# Minibinder design against a GmrSD C-terminal domain-containing protein

The target is the GmrSD restriction endonucleases C-terminal domain-containing protein from Thermococcus celericrescens.

Target sequence: MRGRNVNVLKRSGRQYLFILYLLMAQNGADDWAGHPITRVPYKDLARHHIFPKEFLNQNLVIDDPTDKEIAINNLGNITLIDKHMNSEIGDLPLHNEDAQRYSGEDRGYISKIGLSESTLEKHFIPLDPDLWKLENYEEFLRERMELIYSALKRTYPRITG

Starting binder: SEEEEKIDKIMKLLAKKGKSVEEVIAEELGKEYTFEQILNLSDEEFDKLLDELEKYANKIYNQ

Modelled complex:
């Protein structure tokens, strides 16, 4: 899939973030703080790392630093949420097991915040909790990119002509 | 950033006229700008797209 190896927080990835926003807006996604993302200025939406950036920096094993940065900032790991919520999550992993193991916390942020399946779906986050674990990070990226591109194809079914 | 502020401005102006960015791309800027085609644009082509969207948004807002 195109964009799979692109750092979307660099200038070369900005089309991908723009398209993600448009697809999420069509889904009626909210910013996890009770606001539809269309009601939040685009510049104020935080580029949230679903697997938090520092958590991956410390625990994801990739030898080449450039490849690691690309994997961490892959579109499959980025969503758009309220910036205060993003700060509140901090480095807390999404899955309970990883939160316990790496952070000493009882719950990961999906459970702690109470993100519903509907909320996760509108952000194209896979609903299978096993994919929220660090050990399955590469599969999480692939599955999320498939969800995003499936939505893209539905929006413009005639692209293939 | 300056680009993010431009995107905000575009979205606000279009929303006041009941239009989405995707509607404007498809209906007013031409069929060549599908979302998949936007992903394939060069940096310069994407800058041009944002400028065209801003120009259109300003035009309809100032009607």
């Amino acid at each position: 899939m195109r964009g799979r190896n692109v750092n979307v927080l660099k200038r070369s990835g900005r089309q991908y973030l723009f398209i993600l926003y448009l697809l999420m807006a069509q889904n009626g996604a909210d910013d996890w703080a009770g606001h539809p993302i269309t009601r939040v200025p685009y510049k104020d939406l935080a580029r949230h790392h679903i697997f938090p950036k520092e958590f991956l920096n410390q625990n994801l094993v990739i030898d080449d630093p450039t490849d690691k940065e690309i994997a961490i900032n892959n579109l499959g790991n980025i969503t758009l949420i309220d910036k205060h919520m993003n700060s509140e999550i901090g480095d807390l992993p999404l899955h309970n097991e990883d939160a316990q193991r790496y952070s000493g916390e009882d719950r990961g942020y999906i459970s702690k915040i109470g993100l519903s399946e509907s909320t996760l779906e509108k952000h194209f986050i896979p609903l299978d909790p096993d994919l929220w674990k660090l050990e399955n990070y590469e599969e999480f990226l692939r599955e999320r990119m498939e969800l995003i591109y499936s939505a893209l194809k539905r929006t413009y079914p005639r692209i293939t002509g | 950033s300056e680009e993010e502020e431009k995107i905000d401005k575009i979205m606000k102006l279009l929303a006041k006229k009941g239009k989405s960015v995707e509607e404007v791309i498809a209906e007013e800027l031409g069929k060549e700008y599908t979302f998949e085609q936007i992903l394939n644009l060069s940096d310069e082509e994407f800058d041009k797209l944002l400028d065209e969207l801003e120009k259109y948004a300003n035009k309809i807002y100032n009607q």

Every structure and effect on binding described here comes from computation, not experiment.

## Binder helices 1, 3 and 4

In round 1, Ile7Ala/Phe35Pro is expected to lower affinity sharply. Ile7 in helix 1 rests on target Phe18 and Tyr42, while Phe35 in helix 3 covers target Ile19, Leu22, Leu23, Leu152 and Thr155. Shrinking both probably costs hydrophobic burial, though the variant has no reliable pose to inspect.

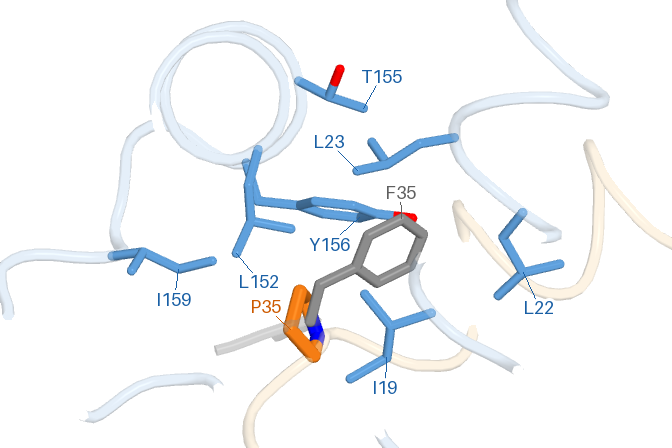
Phe35Pro near target Ile19, Leu22 and Leu152, with the old side chain gray, the new one orange and target residues blue. Throughout, dashed lines are the polar contacts of just the one model drawn; the discussion ignores those that don't recur across predictions.

Benchmarked against the parent sequence, still the starting binder, Lys12Glu/Lys17Glu ranks about equally for predicted binding. Neither helix 1 position steadily touches the target before or after, which may explain why charge reversal is tolerated. The parent stays.

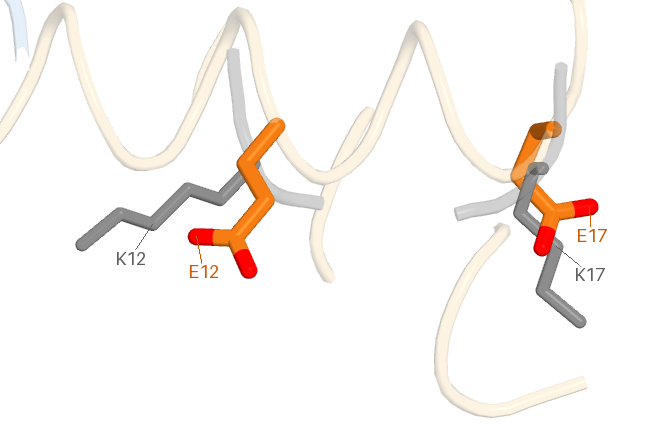
Lys12Glu/Lys17Glu, with no target residue close enough to draw.

Binding-wise, Phe35Trp/Asn40Asp/Phe46Ser is predicted to be severely impaired. Phe46 in helix 4 lies against target Arg14, Gln15 and Phe18, a surface serine could hardly cover. Tryptophan may also crowd the site of Phe35, whereas Asn40 has no steady contact to lose. No dependable pose emerges to separate these effects.

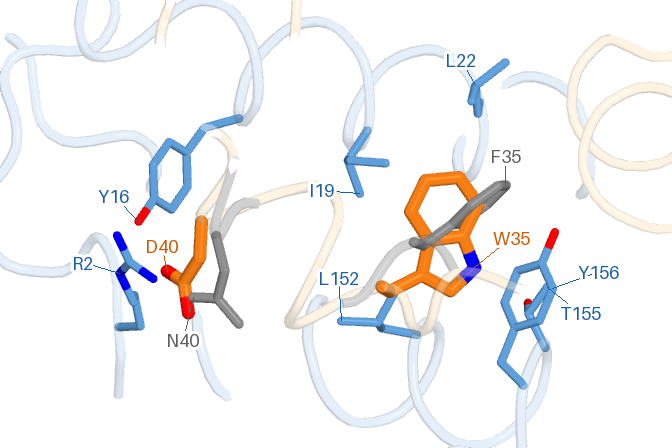
Phe35Trp/Asn40Asp laid onto the parent's pose, near target Tyr16, Ile19 and Leu152.

With Phe46Ile alone in place, the modelled binder falls far short of the parent and lacks a convincing pose. Hydrophobicity is apparently not enough here: the flat ring probably fits against target Arg14, Gln15 and Phe18 in a way a branched side chain cannot.

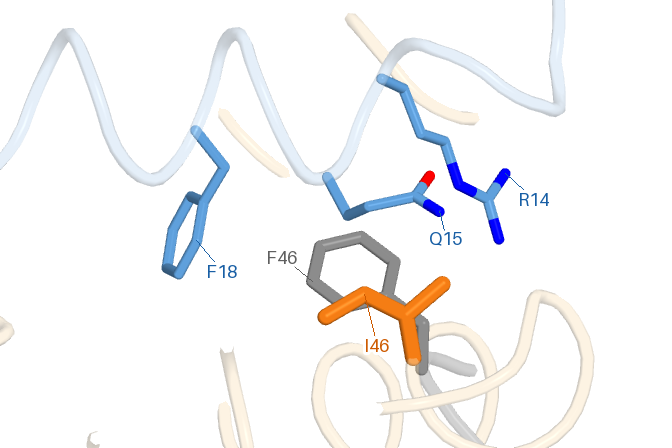
Phe46Ile beside target Arg14, Gln15 and Phe18.

The Asp8Met/Ile38Met/Leu39Gln form is predicted to grip much less tightly. Methionine cannot reproduce the hydrogen bond from Asp8 to the target's Tyr42 backbone. In helix 3, the other replacements alter packing on target Ile19 and put a polar amide where leucine also meets target Gln15 and Tyr16. With the pose uncertain, any could be responsible.

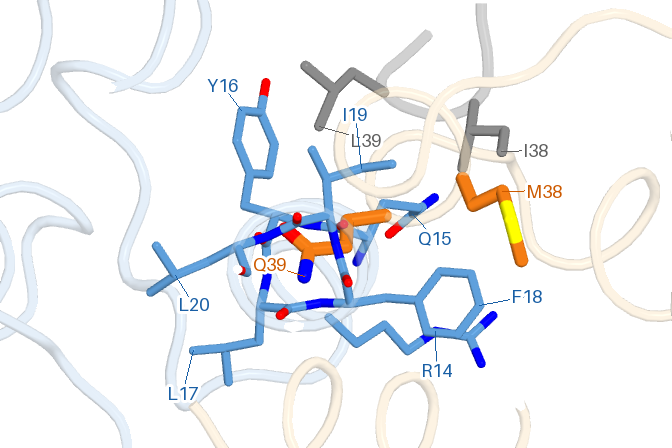
Ile38Met/Leu39Gln laid onto the parent's pose, near target Gln15, Tyr16 and Ile19.

## Binder positions 8, 11 and 39 and their surroundings

In round 6, Asp8Glu/Val24Phe/Phe35Leu is expected to lower affinity. Leu35 keeps target Ile19 and Leu152 and reaches Tyr156, but gives up Leu22, Leu23 and Thr155. Glu8 lacks the bond to the target's Tyr42 backbone, and position 24 stays clear of the interface. Either loss could contribute.

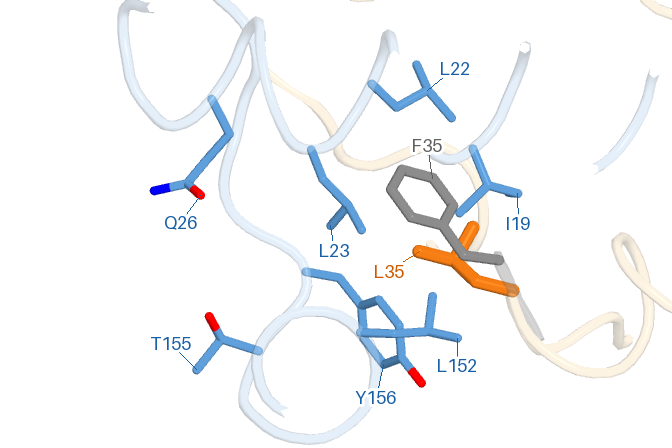
Phe35Leu among target Ile19, Leu22, Leu23 and Leu152.

Asp8Glu/Met11Ile/Asn40Thr ranks above the parent for predicted binding. This time Glu8 keeps the backbone bond, and Ile11 adds target Tyr42 to the Tyr21 contact that methionine makes. Position 40 has no steady partner. Extra aromatic packing is a plausible, though not isolated, cause, and this variant becomes the parent sequence.

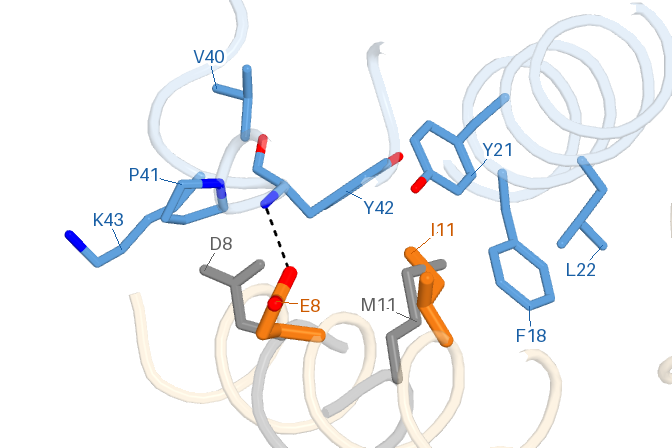
Asp8Glu/Met11Ile near target Tyr21, Pro41 and Tyr42.

Predicted binding of the Leu39Ile variant is badly impaired. Leucine touches target Gln15, Tyr16 and Ile19, but isoleucine retains only Tyr16. Branching closer to the backbone seems to fit poorly in this pose.

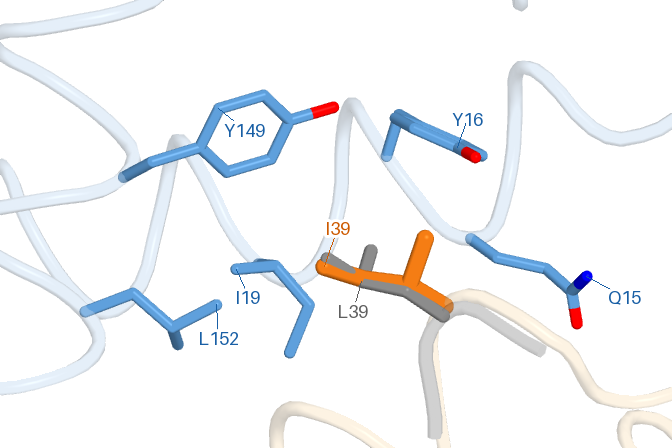
Leu39Ile near target Gln15, Tyr16 and Ile19.

With Glu23Trp/Glu36Asp/Phe46Thr in place, the binder is predicted to underperform the parent by a wide margin. Glu23 only grazes target Arg158, and Glu36 leans on target Leu152. No reliable pose remains, but the earlier Phe46Ile result makes loss of the ring the leading suspect.

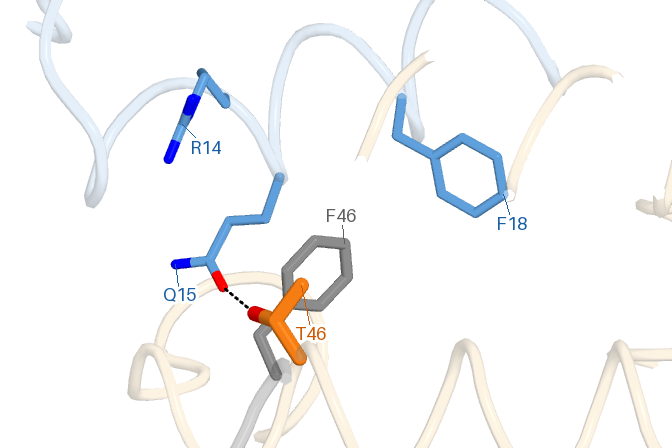
Phe46Thr beside target Arg14, Gln15 and Phe18.

The Glu8Ser/Ile11Gln/Leu39Ile form is modelled to grip more tightly, in a shifted pose. Ser8 leaves target Pro41 but keeps the Tyr42 backbone bond. Gln11 trades packing on target Tyr42 for Leu22, Ala25 and Thr38, while Ile39 meets target Met1, Gln15 and Tyr16. Binder Leu50 gains target Phe18 as Phe35 leaves target Leu22 and Leu23. Since Leu39Ile is harmful alone, its effect seems to depend on its companions. All three replacements are carried forward.

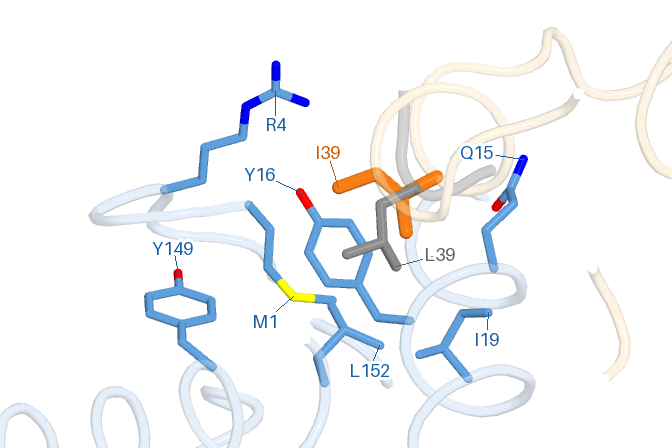
Leu39Ile near target Met1, Gln15 and Tyr16.

In round 11, Thr40Asn is expected to raise affinity. Threonine only brushes target Arg4, and the restored asparagine has no steady partner, so contacts do not explain the gain. The variant becomes the parent.

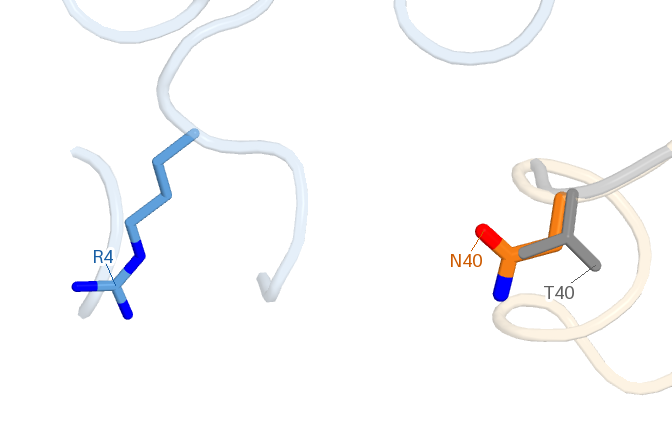
Thr40Asn near target Arg4.

## Binder helices 2 to 4 and their neighbours

Against this parent, Ser20Leu/Phe35Lys/Phe46Met ranks far lower for predicted binding. The pose moves, and loop position 20 switches from target Tyr156 to Thr38. Lys35 abandons the ring's hydrophobic partners, including target Ile19, Tyr149 and Leu152, and touches only Lys153, a like charge. Met46 keeps the same neighbours as phenylalanine, though perhaps not the same fit.

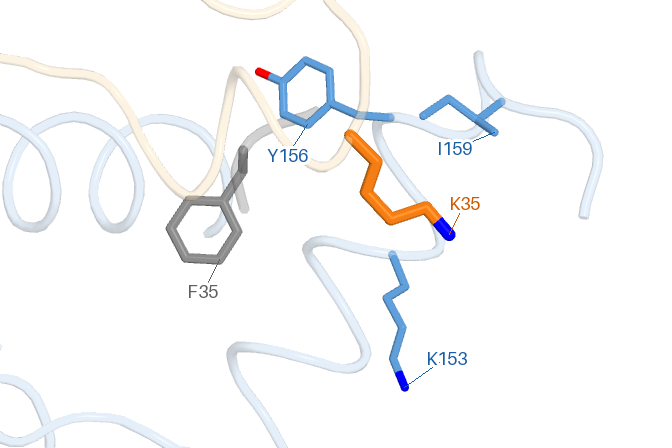
Phe35Lys near target Lys153, Tyr156 and Ile159, with the old binder laid onto the new pose.

Binding-wise, Ser8Asp/Gln11Phe/Phe35Trp is predicted to be much worse. Asp8 preserves serine's contacts, but Phe11, though it reaches target Phe18, cannot make glutamine's hydrogen bond to the target's Thr38 backbone. Trp35 leaves target Ile19, Tyr156 and Ile159 for Met1 and Lys153. The larger rings may disturb the seating, since binder Ile7, Ile10 and Leu14 also lose contacts.

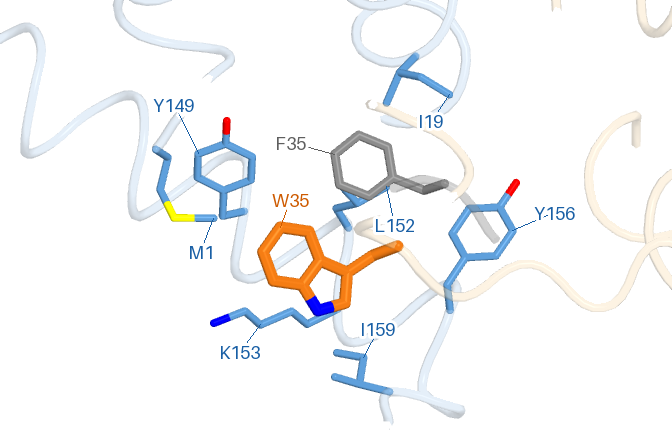
Phe35Trp near target Met1, Tyr149, Leu152 and Lys153.

With Glu28Asp/Leu49Phe in place, the binder is predicted to outbind the parent. Position 28 in helix 2 stays off the target, and Phe49 in helix 4 merely skims target Phe18, so the benefit is probably indirect. The pose shifts: binder Glu5 gains a salt bridge to target Lys43 and Ser8 bonds to that residue's backbone, while some helix 1 packing is lost. Both replacements are kept.

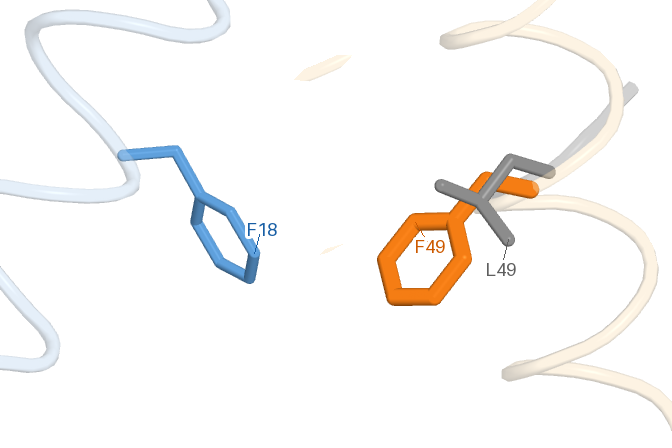
Leu49Phe beside target Phe18.

The Glu23Gln/Phe35Pro/Ile39Leu form is modelled to grip about as tightly as the parent, which stays. Pro35 keeps target Ile19 and Leu23 and adds Tyr156, but loses Leu22, Gln26 and Thr155. Leu39 exchanges target Leu152 for Gln15, binder Ile38 gains target Phe18, and position 23 has no steady contact. Repacking may compensate for the missing ring, so Phe35 is not indispensable in every setting.

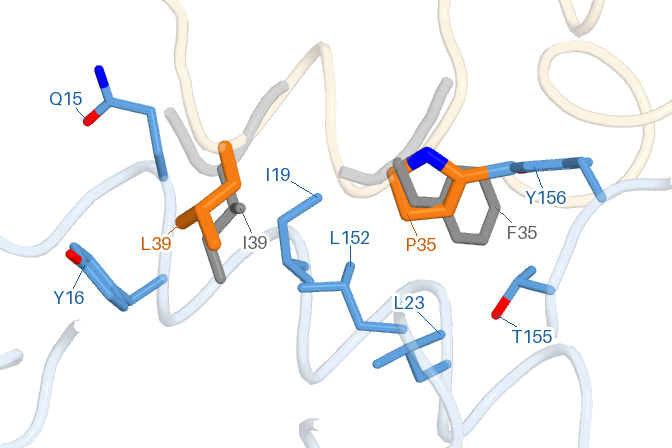
Phe35Pro/Ile39Leu near target Gln15, Tyr16, Ile19 and Leu23.

## Polar contacts around the interface

In round 16, Glu4Asp/Val21Gly/Asp43Trp is expected to lower affinity steeply. Asp4 keeps the salt bridge to target Arg47, but Gly21 in helix 2 loses valine's packing on target Phe18. Trp43 in helix 4 rests on target Arg11, giving up both the salt bridge and the backbone hydrogen bond to Arg14. Those losses, along with a shifted pose, are the likelier causes.

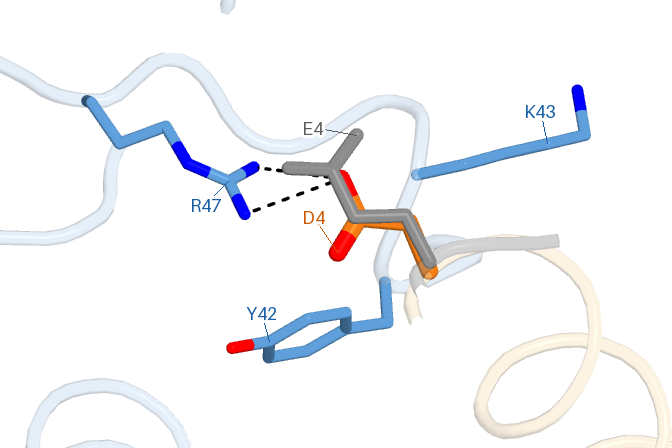
Glu4Asp near target Tyr42, Lys43 and Arg47.

Gly30Glu/Phe35Arg ranks far below the parent for predicted binding. Loop position 30 loses only a marginal touch on target Pro157. Arg35 hydrogen-bonds to target Gln26, while binder Glu22 loses its own bond to that residue. The arginine also brings charge against target Ile19, Leu23 and Leu152, which is probably costly.

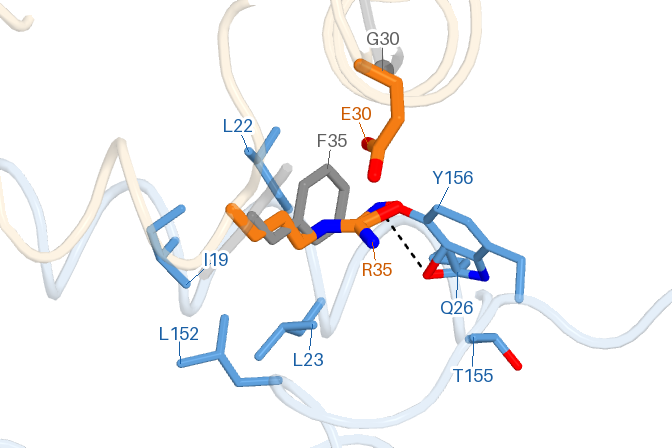
Gly30Glu/Phe35Arg, with target Ile19, Leu23, Gln26 and Leu152.

Predicted binding of Gln11Asn/Glu22Asp/Phe46Lys is severely impaired, with no trustworthy pose. In the parent, Gln11 bonds to the backbone of target Thr38, Val40 and Tyr42, and Glu22 engages target Gln26 and Arg158. Shorter side chains may not reach, and Lys46 would place positive charge beside target Arg14. These effects cannot be separated.

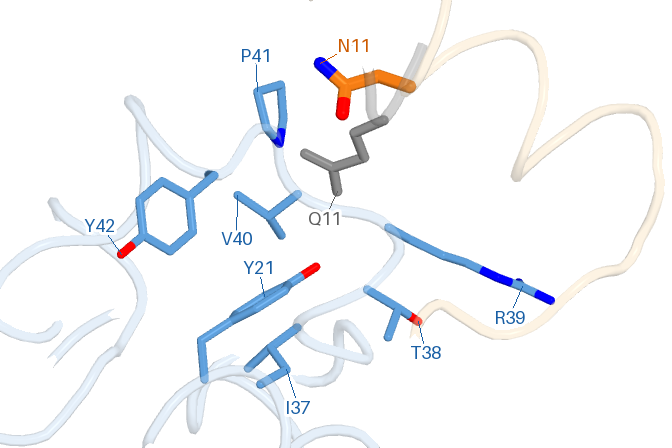
Gln11Asn laid onto the parent's pose, near target Thr38, Val40 and Tyr42.

## What the predictions favor

The best design comes from round 14 and carries Asp8Ser/Met11Gln/Glu28Asp/Leu39Ile/Leu49Phe. It is predicted to bind far better than the starting binder, with a confidently modelled interface.

Final binder: SEEEEKISKIQKLLAKKGKSVEEVIAEDLGKEYTFEQIINLSDEEFDKFLDELEKYANKIYNQ

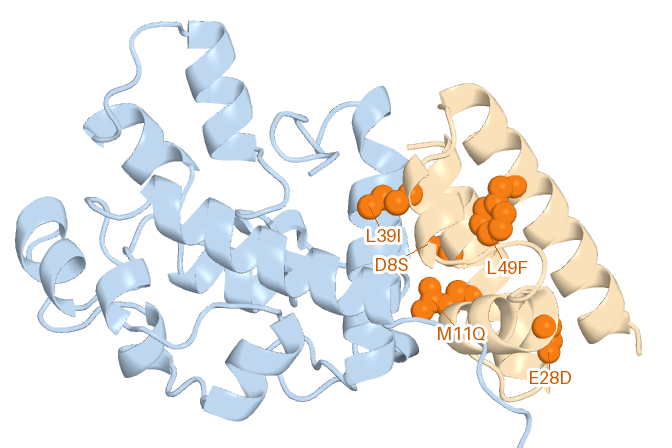
The final complex, with the target pale blue, the binder pale orange and side chains that differ from the start as orange spheres.

The predictions favor a hydrophobic centre over target Phe18, Ile19, Leu22 and Leu23, supplied by binder Ile7, Val21, Ile25, Phe35, Ile38, Ile39 and Phe46. The case for phenylalanine is strongest at 46, where every variant lacking it fares far worse. Position 35 also suits phenylalanine, with proline tolerated in one combination. The choice of leucine or isoleucine at 39 depends on context.

Around that centre, the models favor a small hydrogen-bonding residue at binder position 8 and glutamine at 11, facing the target backbone from Thr38 to Lys43. Acidic side chains meet the target's basic rim: Glu4 pairs with Arg47, Glu5 with Lys43, Glu22 with Arg158, Asp43 with Arg14, and Asp47 with Arg11 and Arg14.

The predictions argue against losing the ring at 46. Less firmly, since these replacements come only in combinations, they discourage tryptophan or positive charge at 35, shortening Gln11 or Glu22, and stripping away Val21 or Asp43.